Minibinder design against a putative pyridoxamine 5'-phosphate oxidase domain

The starting design is a 63-residue minibinder with three strands and a helix, set against a Nevskiaceae protein containing a putative pyridoxamine 5'-phosphate oxidase domain. All structures and binding effects here come from calculation, not from measurement.

Target: MPDSSSVLIDADTARFLLSGLSIGVAARDAAGRPSIARACGLRLPPDRSSLRVLVVRDQALDLLADVEALGMAAAVFSEVSSHRTLQIKSTQTRVEPADGDDLAALDAQVERFAATLDAIGHAPEFTAALLGQRGQAIAAIVMRPEQVYSQTPGPGAGARLKG

Starting design: MRFDLEFEITRVPNFDLTDYTLYLVVARDGGNHFPFIAAAPDDADEDEIEEKAREYFERLLRR

The predicted pose of the binder on its target:
């Protein structure tokens, strides 16, 4: 039975999602073929009712077209140090241009992600390659979460946690 | 190549694709490791899946 007061992304989950994770987004076209792009930012409204997943537009053209056509996406959030991973799915996904609050959230994500890479000792050129999004147009993939899965590698990978 | 990469590859179920599978991939270079997602055709063997993972990893690094 659905709970009309339940929010799939609870406070602990939101804290994890915002901790500087590696973020990938997948969608598909009408023929079922995948498109994938890396996300460089994430913003949640205070009520945690949606996710705004921020991508560099020019690196995500096929993904953005697929989301606009079908409204389906999966976002996969992985902690670099532990590989703890969540998948969040939506069939109610749309594309918007990024706003100023999104750009602030992008800056915060970049700072946190860089700190996690530095903490585990990545080579400086590797970190620079991952963080070079300066000056590019940003799009927001706005997802209403419908399911949350654990995707941490190991026996429980793929388990439905909520939704 | 600048990195001596190994890939750990885990299937990501629960996302409907036609003739493709989504994967979570962890790239490792010694003690450095990085998780990302990739896709490969359903009929891909292990070598083909690894080749696709490498293509997706290289896209992460292009700017």
């Amino acid at each position: 039975m659905p709970d009309s007061s339940s929010v799939l992304i609870d406070a602990d989950t939101a804290r994890f999602l915002l901790s500087g994770l590696s973020i990938g987004v997948a969608a598909r076209d009408a023929a079922g073929r995948p498109s994938i792009a890396r996300a460089c930012g994430l913003r949640l409204p205070p009520d945690r009712s949606s996710l705004r997943v921020l991508v560099v537009r020019d690196q995500a053209l096929d993904l953005l077209a697929d989301v606009e056509a079908l409204g389906m996406a999966a976002a996969v959030f992985s902690e670099v140090s532990s590989h703890r991973t969540l998948q969040i799915k939506s069939t109610q996904t749309r594309v918007e241009p990024a706003d100023g609050d999104d750009l602030a959230a992008l800056d915060a994500q970049v700072e946190r992600f860089a700190a996690t890479l530095d903490a585990i000792g990545h080579a400086p050129e590797f970190t620079a390659a991952l963080l070079g999004q300066r000056g590019q147009a940003i799009a927001a993939i706005v997802m209403r979460p419908e399911q949350v899965y654990s995707q941490t590698p190991g026996p429980g990978a793929g388990a439905r946690l909520k939704g | 190549m600048r990195f001596d990469l190994e890939f750990e590859i885990t299937r990501v179920p629960n996302f409907d694709l036609t003739d493709y599978t989504l994967y979570l991939v962890v790239a490792r270079d010694g003690g450095n490791h990085f998780p990302f997602i990739a896709a490969a055709p359903d009929d891909a063997d292990e070598d083909e899946i690894e080749e696709k993972a490498r293509e997706y990893f290289e896209r992460l690094l292009r700017r």

The binder's second and third strands lie across the target's strands, with binder I37 against target G24, V25, I36 and V76. The binder loop from V12 to T18 hydrogen bonds to target R28, G32, Q87, K89 and G158. Binder F3, F34, F57 and L61 gather around the helix carrying target F126 and L130. Each design is made from, and compared with, the best so far, called the reference.

Design 1. Replacing R with Y at position 11 and V with L at position 26 is predicted to weaken binding. In the first strand, binder R11 makes a backbone hydrogen bond to target Q151, whereas Y11 has no lasting contact. In the second strand, L26 still meets target H83, but binder H33 loses its hydrogen bond to that histidine. Either disturbance could be responsible.

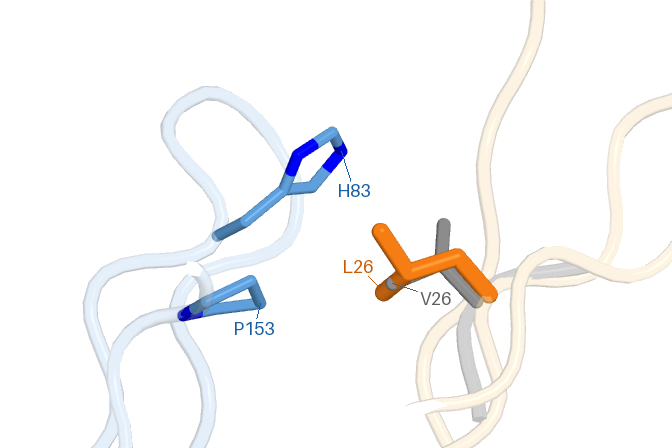
V to L at position 26 near target H83 and P153, with the old side chain gray, the new one orange and target residues blue. Here and below, any dashes link polar atoms that lie close in one sampled model; some don't hold up in repeat predictions, and the text doesn't count them.

Design 2. The pair R to S at position 11 and L to H at position 17 is strongly disfavored by the calculation. Binder S11 only grazes target Q151. In the loop, binder L17 rests against target R28 and P34, while the more polar H17 hardly engages the target, and neighboring T18 loses its backbone bond to target G32. This stretch of loop appears to loosen.

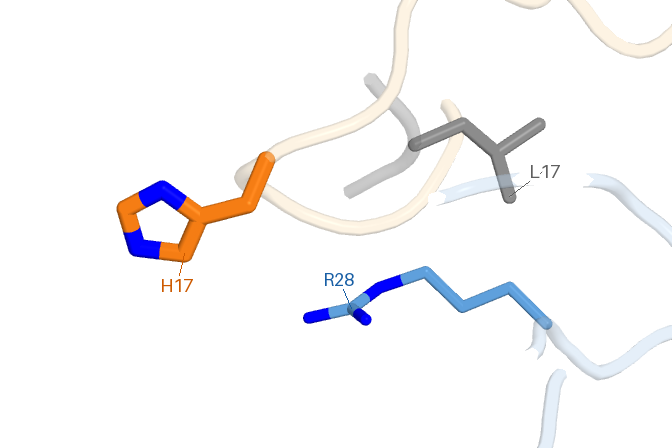
L to H at position 17 near target R28, with the old binder laid onto the new pose.

Design 3. With N to D at position 14 and V to L at position 26, the binder is predicted to bind much more weakly. Binder N14 lies against target Y149 and hydrogen bonds to the backbone of G158. D14 keeps only the backbone bond to target K89, perhaps because a carboxylate cannot donate a hydrogen bond as an amide can. L26 still meets target H83, and a new salt bridge from binder D16 to target R28 does not compensate.

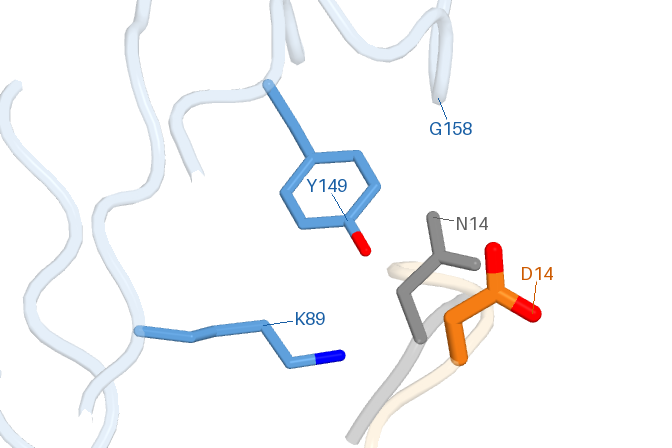
N to D at position 14, with target K89, Y149 and G158.

Design 4. Changing N to M at position 14 and A to K at position 38 is predicted to diminish binding. Binder M14 settles against target A26 and A27, giving up the asparagine's contacts with K89, Y149 and G158. In the third strand, K38 only brushes target I36, as the alanine does. Nonpolar contact seems a poor exchange for the loop's hydrogen bonds, though the lysine may also contribute.

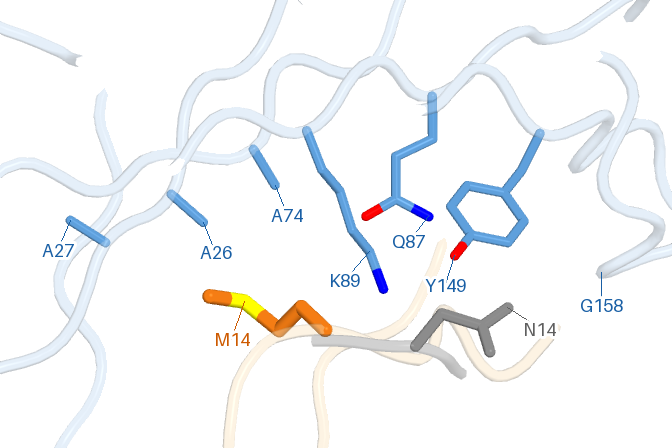
N to M at position 14, with target residues including A26, A27, K89, Y149 and G158.

Design 5. The calculation disfavors N to G at position 14 together with R to M at position 28. Lacking a side chain, binder G14 keeps the backbone bond to target K89 but lets go of Y149 and G158. Binder M28 loses the arginine's faint contact with target H83. The starting design remains the reference.

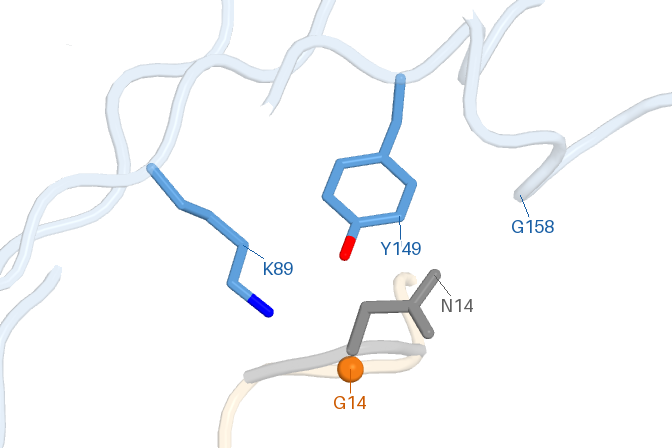
N to G at position 14, with target K89, Y149 and G158.

Design 6. Replacing V with I at position 26 and R with Q at position 63 is predicted to strengthen binding. Binder I26 keeps the valine's branched shape and its contact with target H83. At the C terminus, R63 scarcely reaches target Q59, whereas Q63 lies against it and forms a backbone hydrogen bond with target Q133. Binder F3 also gains target E125. A better seated terminus is plausible, but the effects cannot be separated. Both replacements carry forward into the new reference.

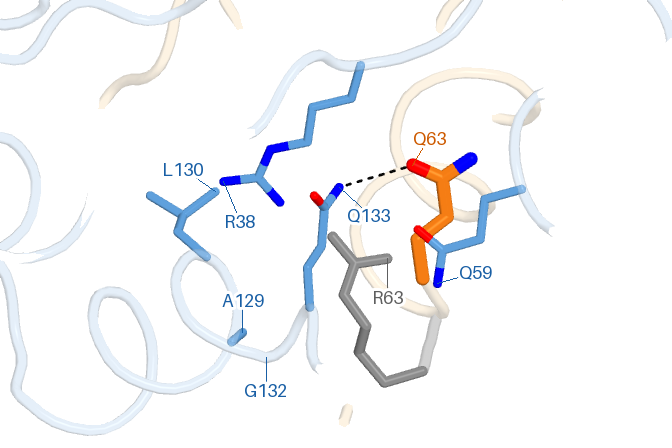
R to Q at position 63, with target residues including R38, Q59 and Q133.

Design 7. D to V at position 29 with H to Y at position 33 is predicted to weaken binding. Binder V29 turns a marginal contact with target F126 into a firm one, while binder F3 loses that residue. Binder H33 hydrogen bonds to target H83 and the backbone of V80. Y33 still touches H83 but makes neither bond, suggesting that the histidine's ring nitrogens suit this polar niche.

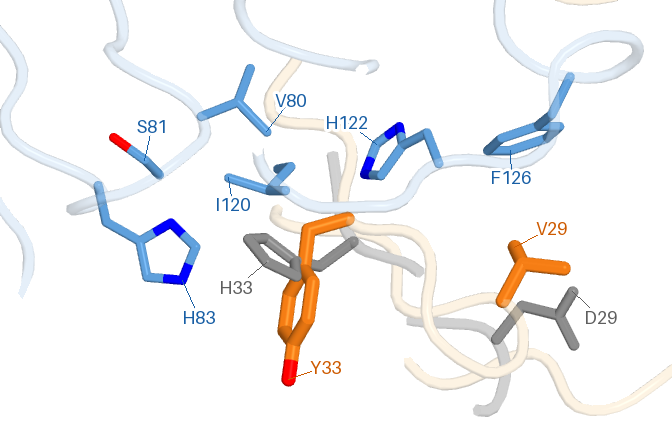
H to Y at position 33 and D to V at position 29, with target residues including V80, H83 and F126.

Design 8. Carrying E to F at position 8 and D to N at position 29, this design is predicted to bind more weakly. Binder E8 and D29 have only glancing contacts, with target P153 and F126 respectively, and their replacements have no steady ones. These small losses explain little, so the cost may be indirect: binder H33 loses its bond to target V80.

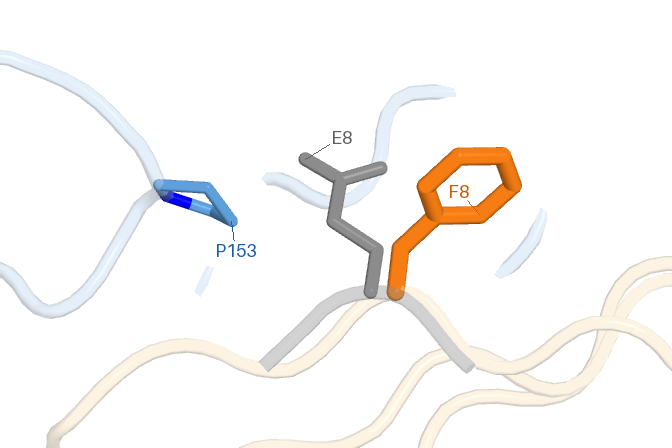
E to F at position 8, near target P153.

Design 9. G to I at position 31 and F to L at position 34 are together disfavored by the calculation. Binder F34 fills a largely hydrophobic pocket lined by target S22, V80, F113, F126 and L130. The smaller L34 retains only L130 and probably leaves the pocket underfilled. Loop residue I31 adds little, skimming target I120 where the glycine skims H122.

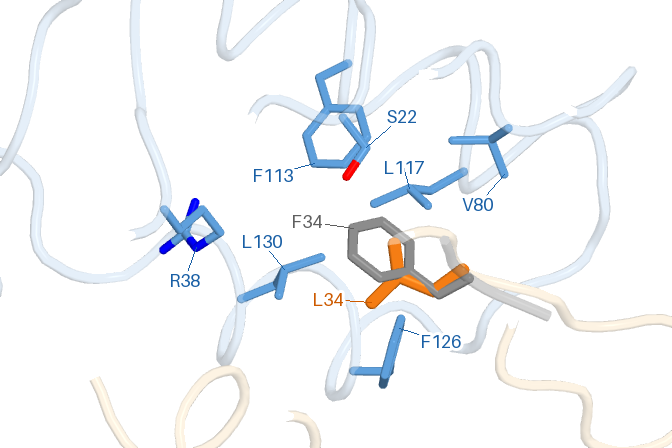
F to L at position 34, with target residues including S22, V80, F113, F126 and L130.

Design 10. Replacing Y with D at position 20 and Q with L at position 63 is predicted to diminish binding sharply. Binder Y20 covers target R33 and P34, while the short, charged D20 holds nothing. The binder takes a different pose, with L63 leaving target Q59 and Q133 for A27, R28, A73 and A74. That move makes local explanations uncertain.

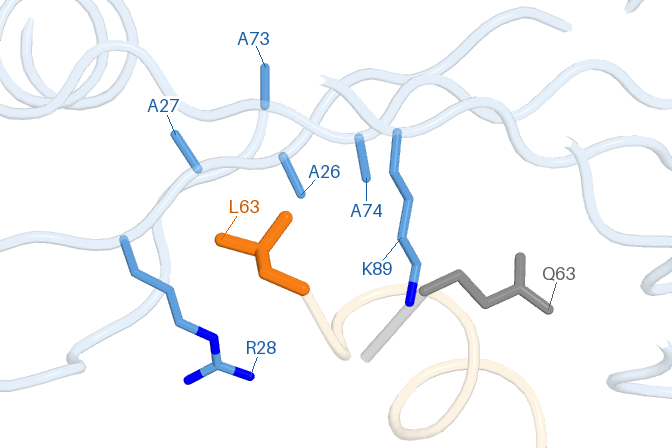
Q to L at position 63 near target A27, R28, A73 and A74, with the old binder laid onto the new pose.

Design 11. The calculation disfavors T to H at position 18 combined with A to V at position 38. Binder H18 keeps the threonine's contacts with target G32 and adds a hydrogen bond to the backbone of A31. V38 remains at the fringe of target I36. These contacts do not explain the result, although elsewhere binder N32 loses target A123 and F126.

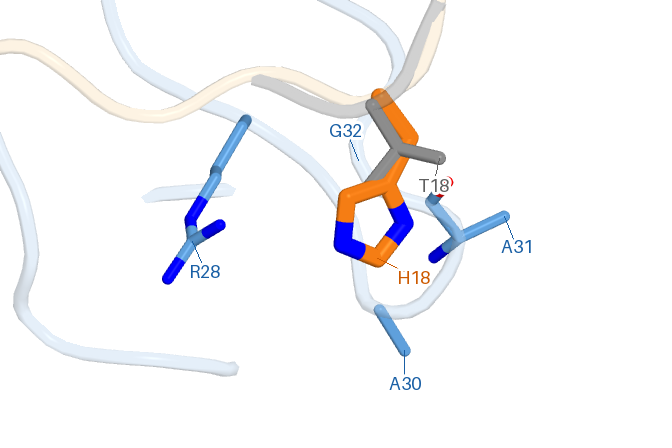
T to H at position 18, with target R28, A30, A31 and G32.

Design 12. Binding is predicted to weaken greatly with F to L at position 3 and I to H at position 26. Binder F3 spreads over target E125, F126 and A129, and L3 holds none of them, suggesting that this helix needs the broad ring. Binder H26 still meets target H83, but puts a polar ring in place of a hydrocarbon and may share the cost.

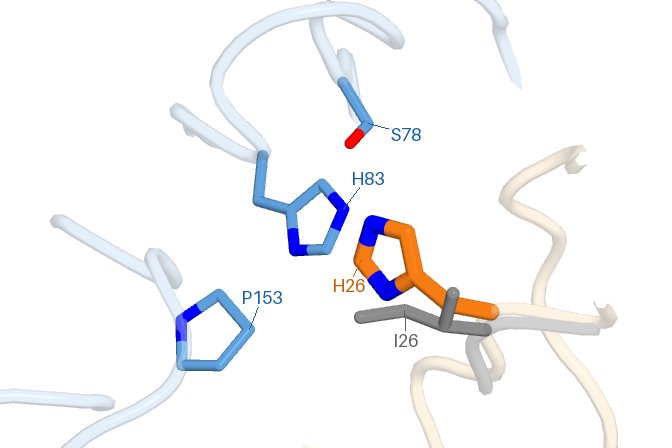
I to H at position 26, with target S78, H83 and P153.

Design 13. F to I at position 36 with A to Y at position 38 is strongly disfavored by the calculation. The binder's old residues only brush target S22 and I36, and the new ones only brush R38 and I36, so direct contact explains little. Reshaping the third strand may disturb the binder's own packing, and binder Y20 does lose target R33.

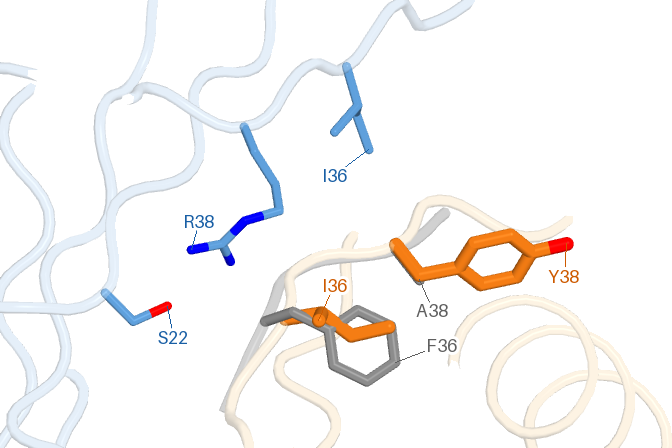
A to Y at position 38 and F to I at position 36, with target S22, I36 and R38.

Design 14. With V to Q at position 12 and L to I at position 17, predicted binding is essentially unchanged. Binder I17 preserves the leucine's contacts with target R28 and P34. Q12 keeps target Q151, reaches V76 and hydrogen bonds to Q87, but binder P13 loses its own bond to Q87. Gains and losses may cancel, and neither replacement is kept.

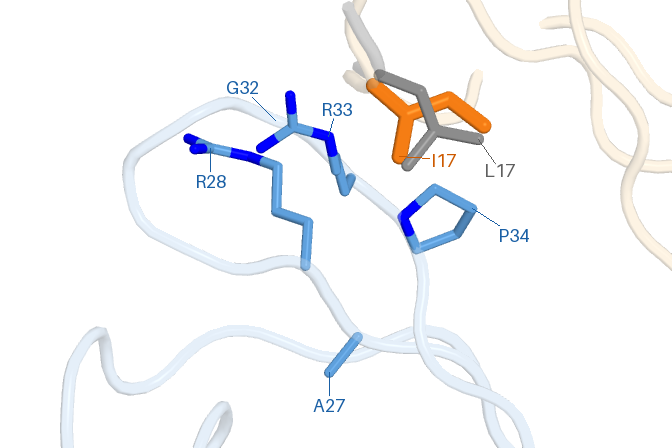
L to I at position 17, with target residues including R28 and P34.

Design 15. Changing N to G at position 14 and F to K at position 36 is predicted to weaken binding markedly. Binder G14 again gives up target Y149 and G158. K36 trades a faint contact with target S22 for one with R38, a residue of like charge. That charge, or the missing ring, may add to the cost of losing the asparagine.

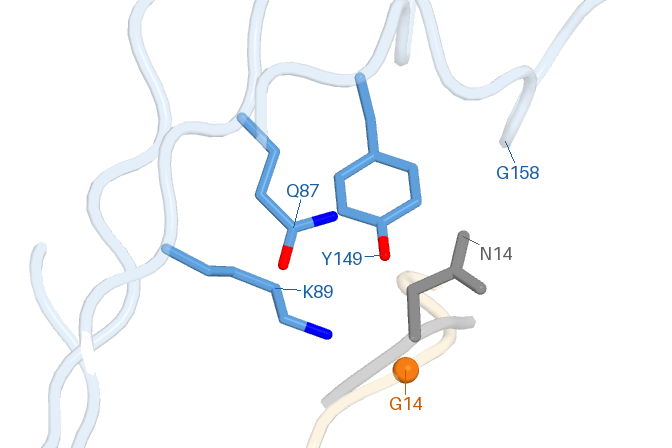
N to G at position 14, with target Q87, K89, Y149 and G158.

Design 16. Replacing V with I at position 12 and D with E at position 16 is predicted to boost binding. Binder I12 keeps target Q151 and extends to V76, while E16 preserves the backbone bond to target R28. Binder F15 gains target K89, and Q63 bonds to the backbones of target R38 and Q59. Q12 also reaches V76, so any benefit at this position may lie in doing so without displacing the P13 bond. Neither replacement is tested alone, and both enter the new reference.

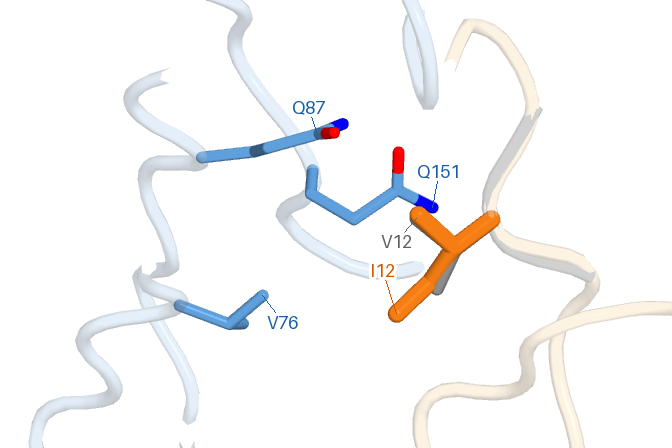
V to I at position 12, with target V76, Q87 and Q151.

Design 17. A binder with L to M at position 24 and L to P at position 60 is predicted to bind more weakly. Binder M24 meets target T85 and P153, as the leucine does. P60 touches target R38 and L130 but loses the backbone hydrogen bond to R38. Proline tends to distort helices, which may account for the result.

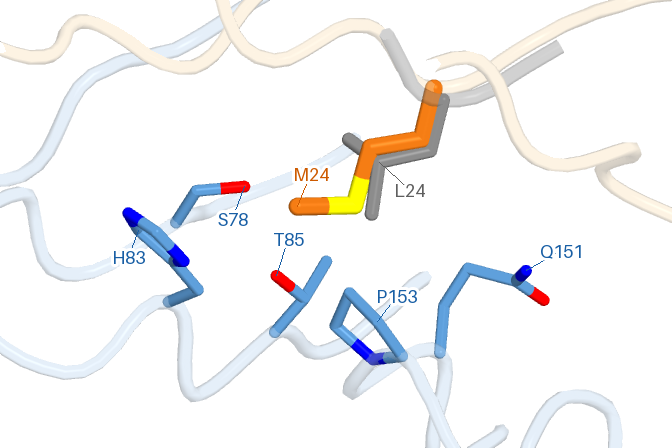
L to M at position 24, with target residues including T85 and P153.

Design 18. A to I at position 38 with L to W at position 61 is predicted to diminish binding. Binder I38 stays peripheral to target I36. In the helix, binder L61 fits against target A129 and L130, whereas W61 shifts to F126, and binder F3 loses target E125 and A129. The bulky indole may crowd this hydrophobic cluster.

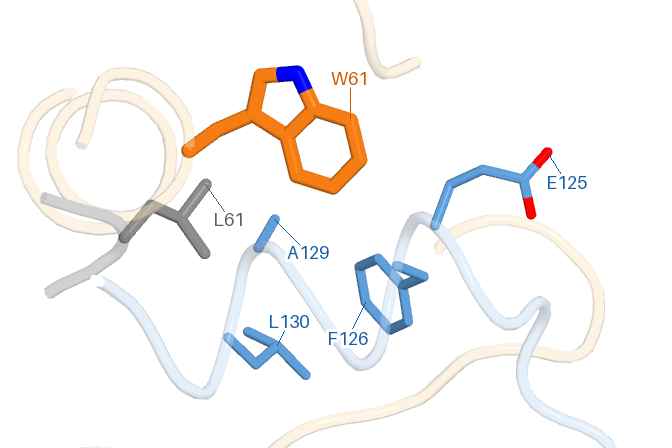
L to W at position 61, with target E125, F126, A129 and L130.

The best design overall is design 16, which carries V to I at position 12, D to E at position 16, V to I at position 26 and R to Q at position 63. It is predicted to bind much more tightly than the start, and its interface is modelled with confidence.

Final design: MRFDLEFEITRIPNFELTDYTLYLVIARDGGNHFPFIAAAPDDADEDEIEEKAREYFERLLRQ

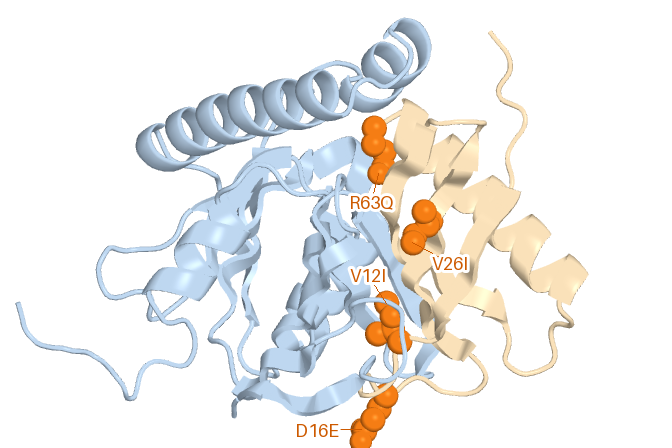
The final complex, with the target pale blue, the binder pale orange and side chains that differ from the start as orange spheres.

For this target, the predictions favor hydrophobic cover around its F126 and L130, from phenylalanines at binder positions 3, 34 and 57 and leucine at 61. Across the target's strands, they favor keeping binder F15, Y20 and I37, with aliphatic side chains at 12, 17, 24 and 26. The favored polar anchors are binder N14 toward target G158, H33 toward target V80 and H83, and Q63 near target Q59.

Since replacements come in pairs, the cautions are inferences. The predictions argue against replacing binder R11, N14 or H33, shrinking the rings at 3, 20, 34 or 36, enlarging A38 or L61, and putting proline at 60. They favor modest replacements that extend contact while preserving the existing hydrogen bonds.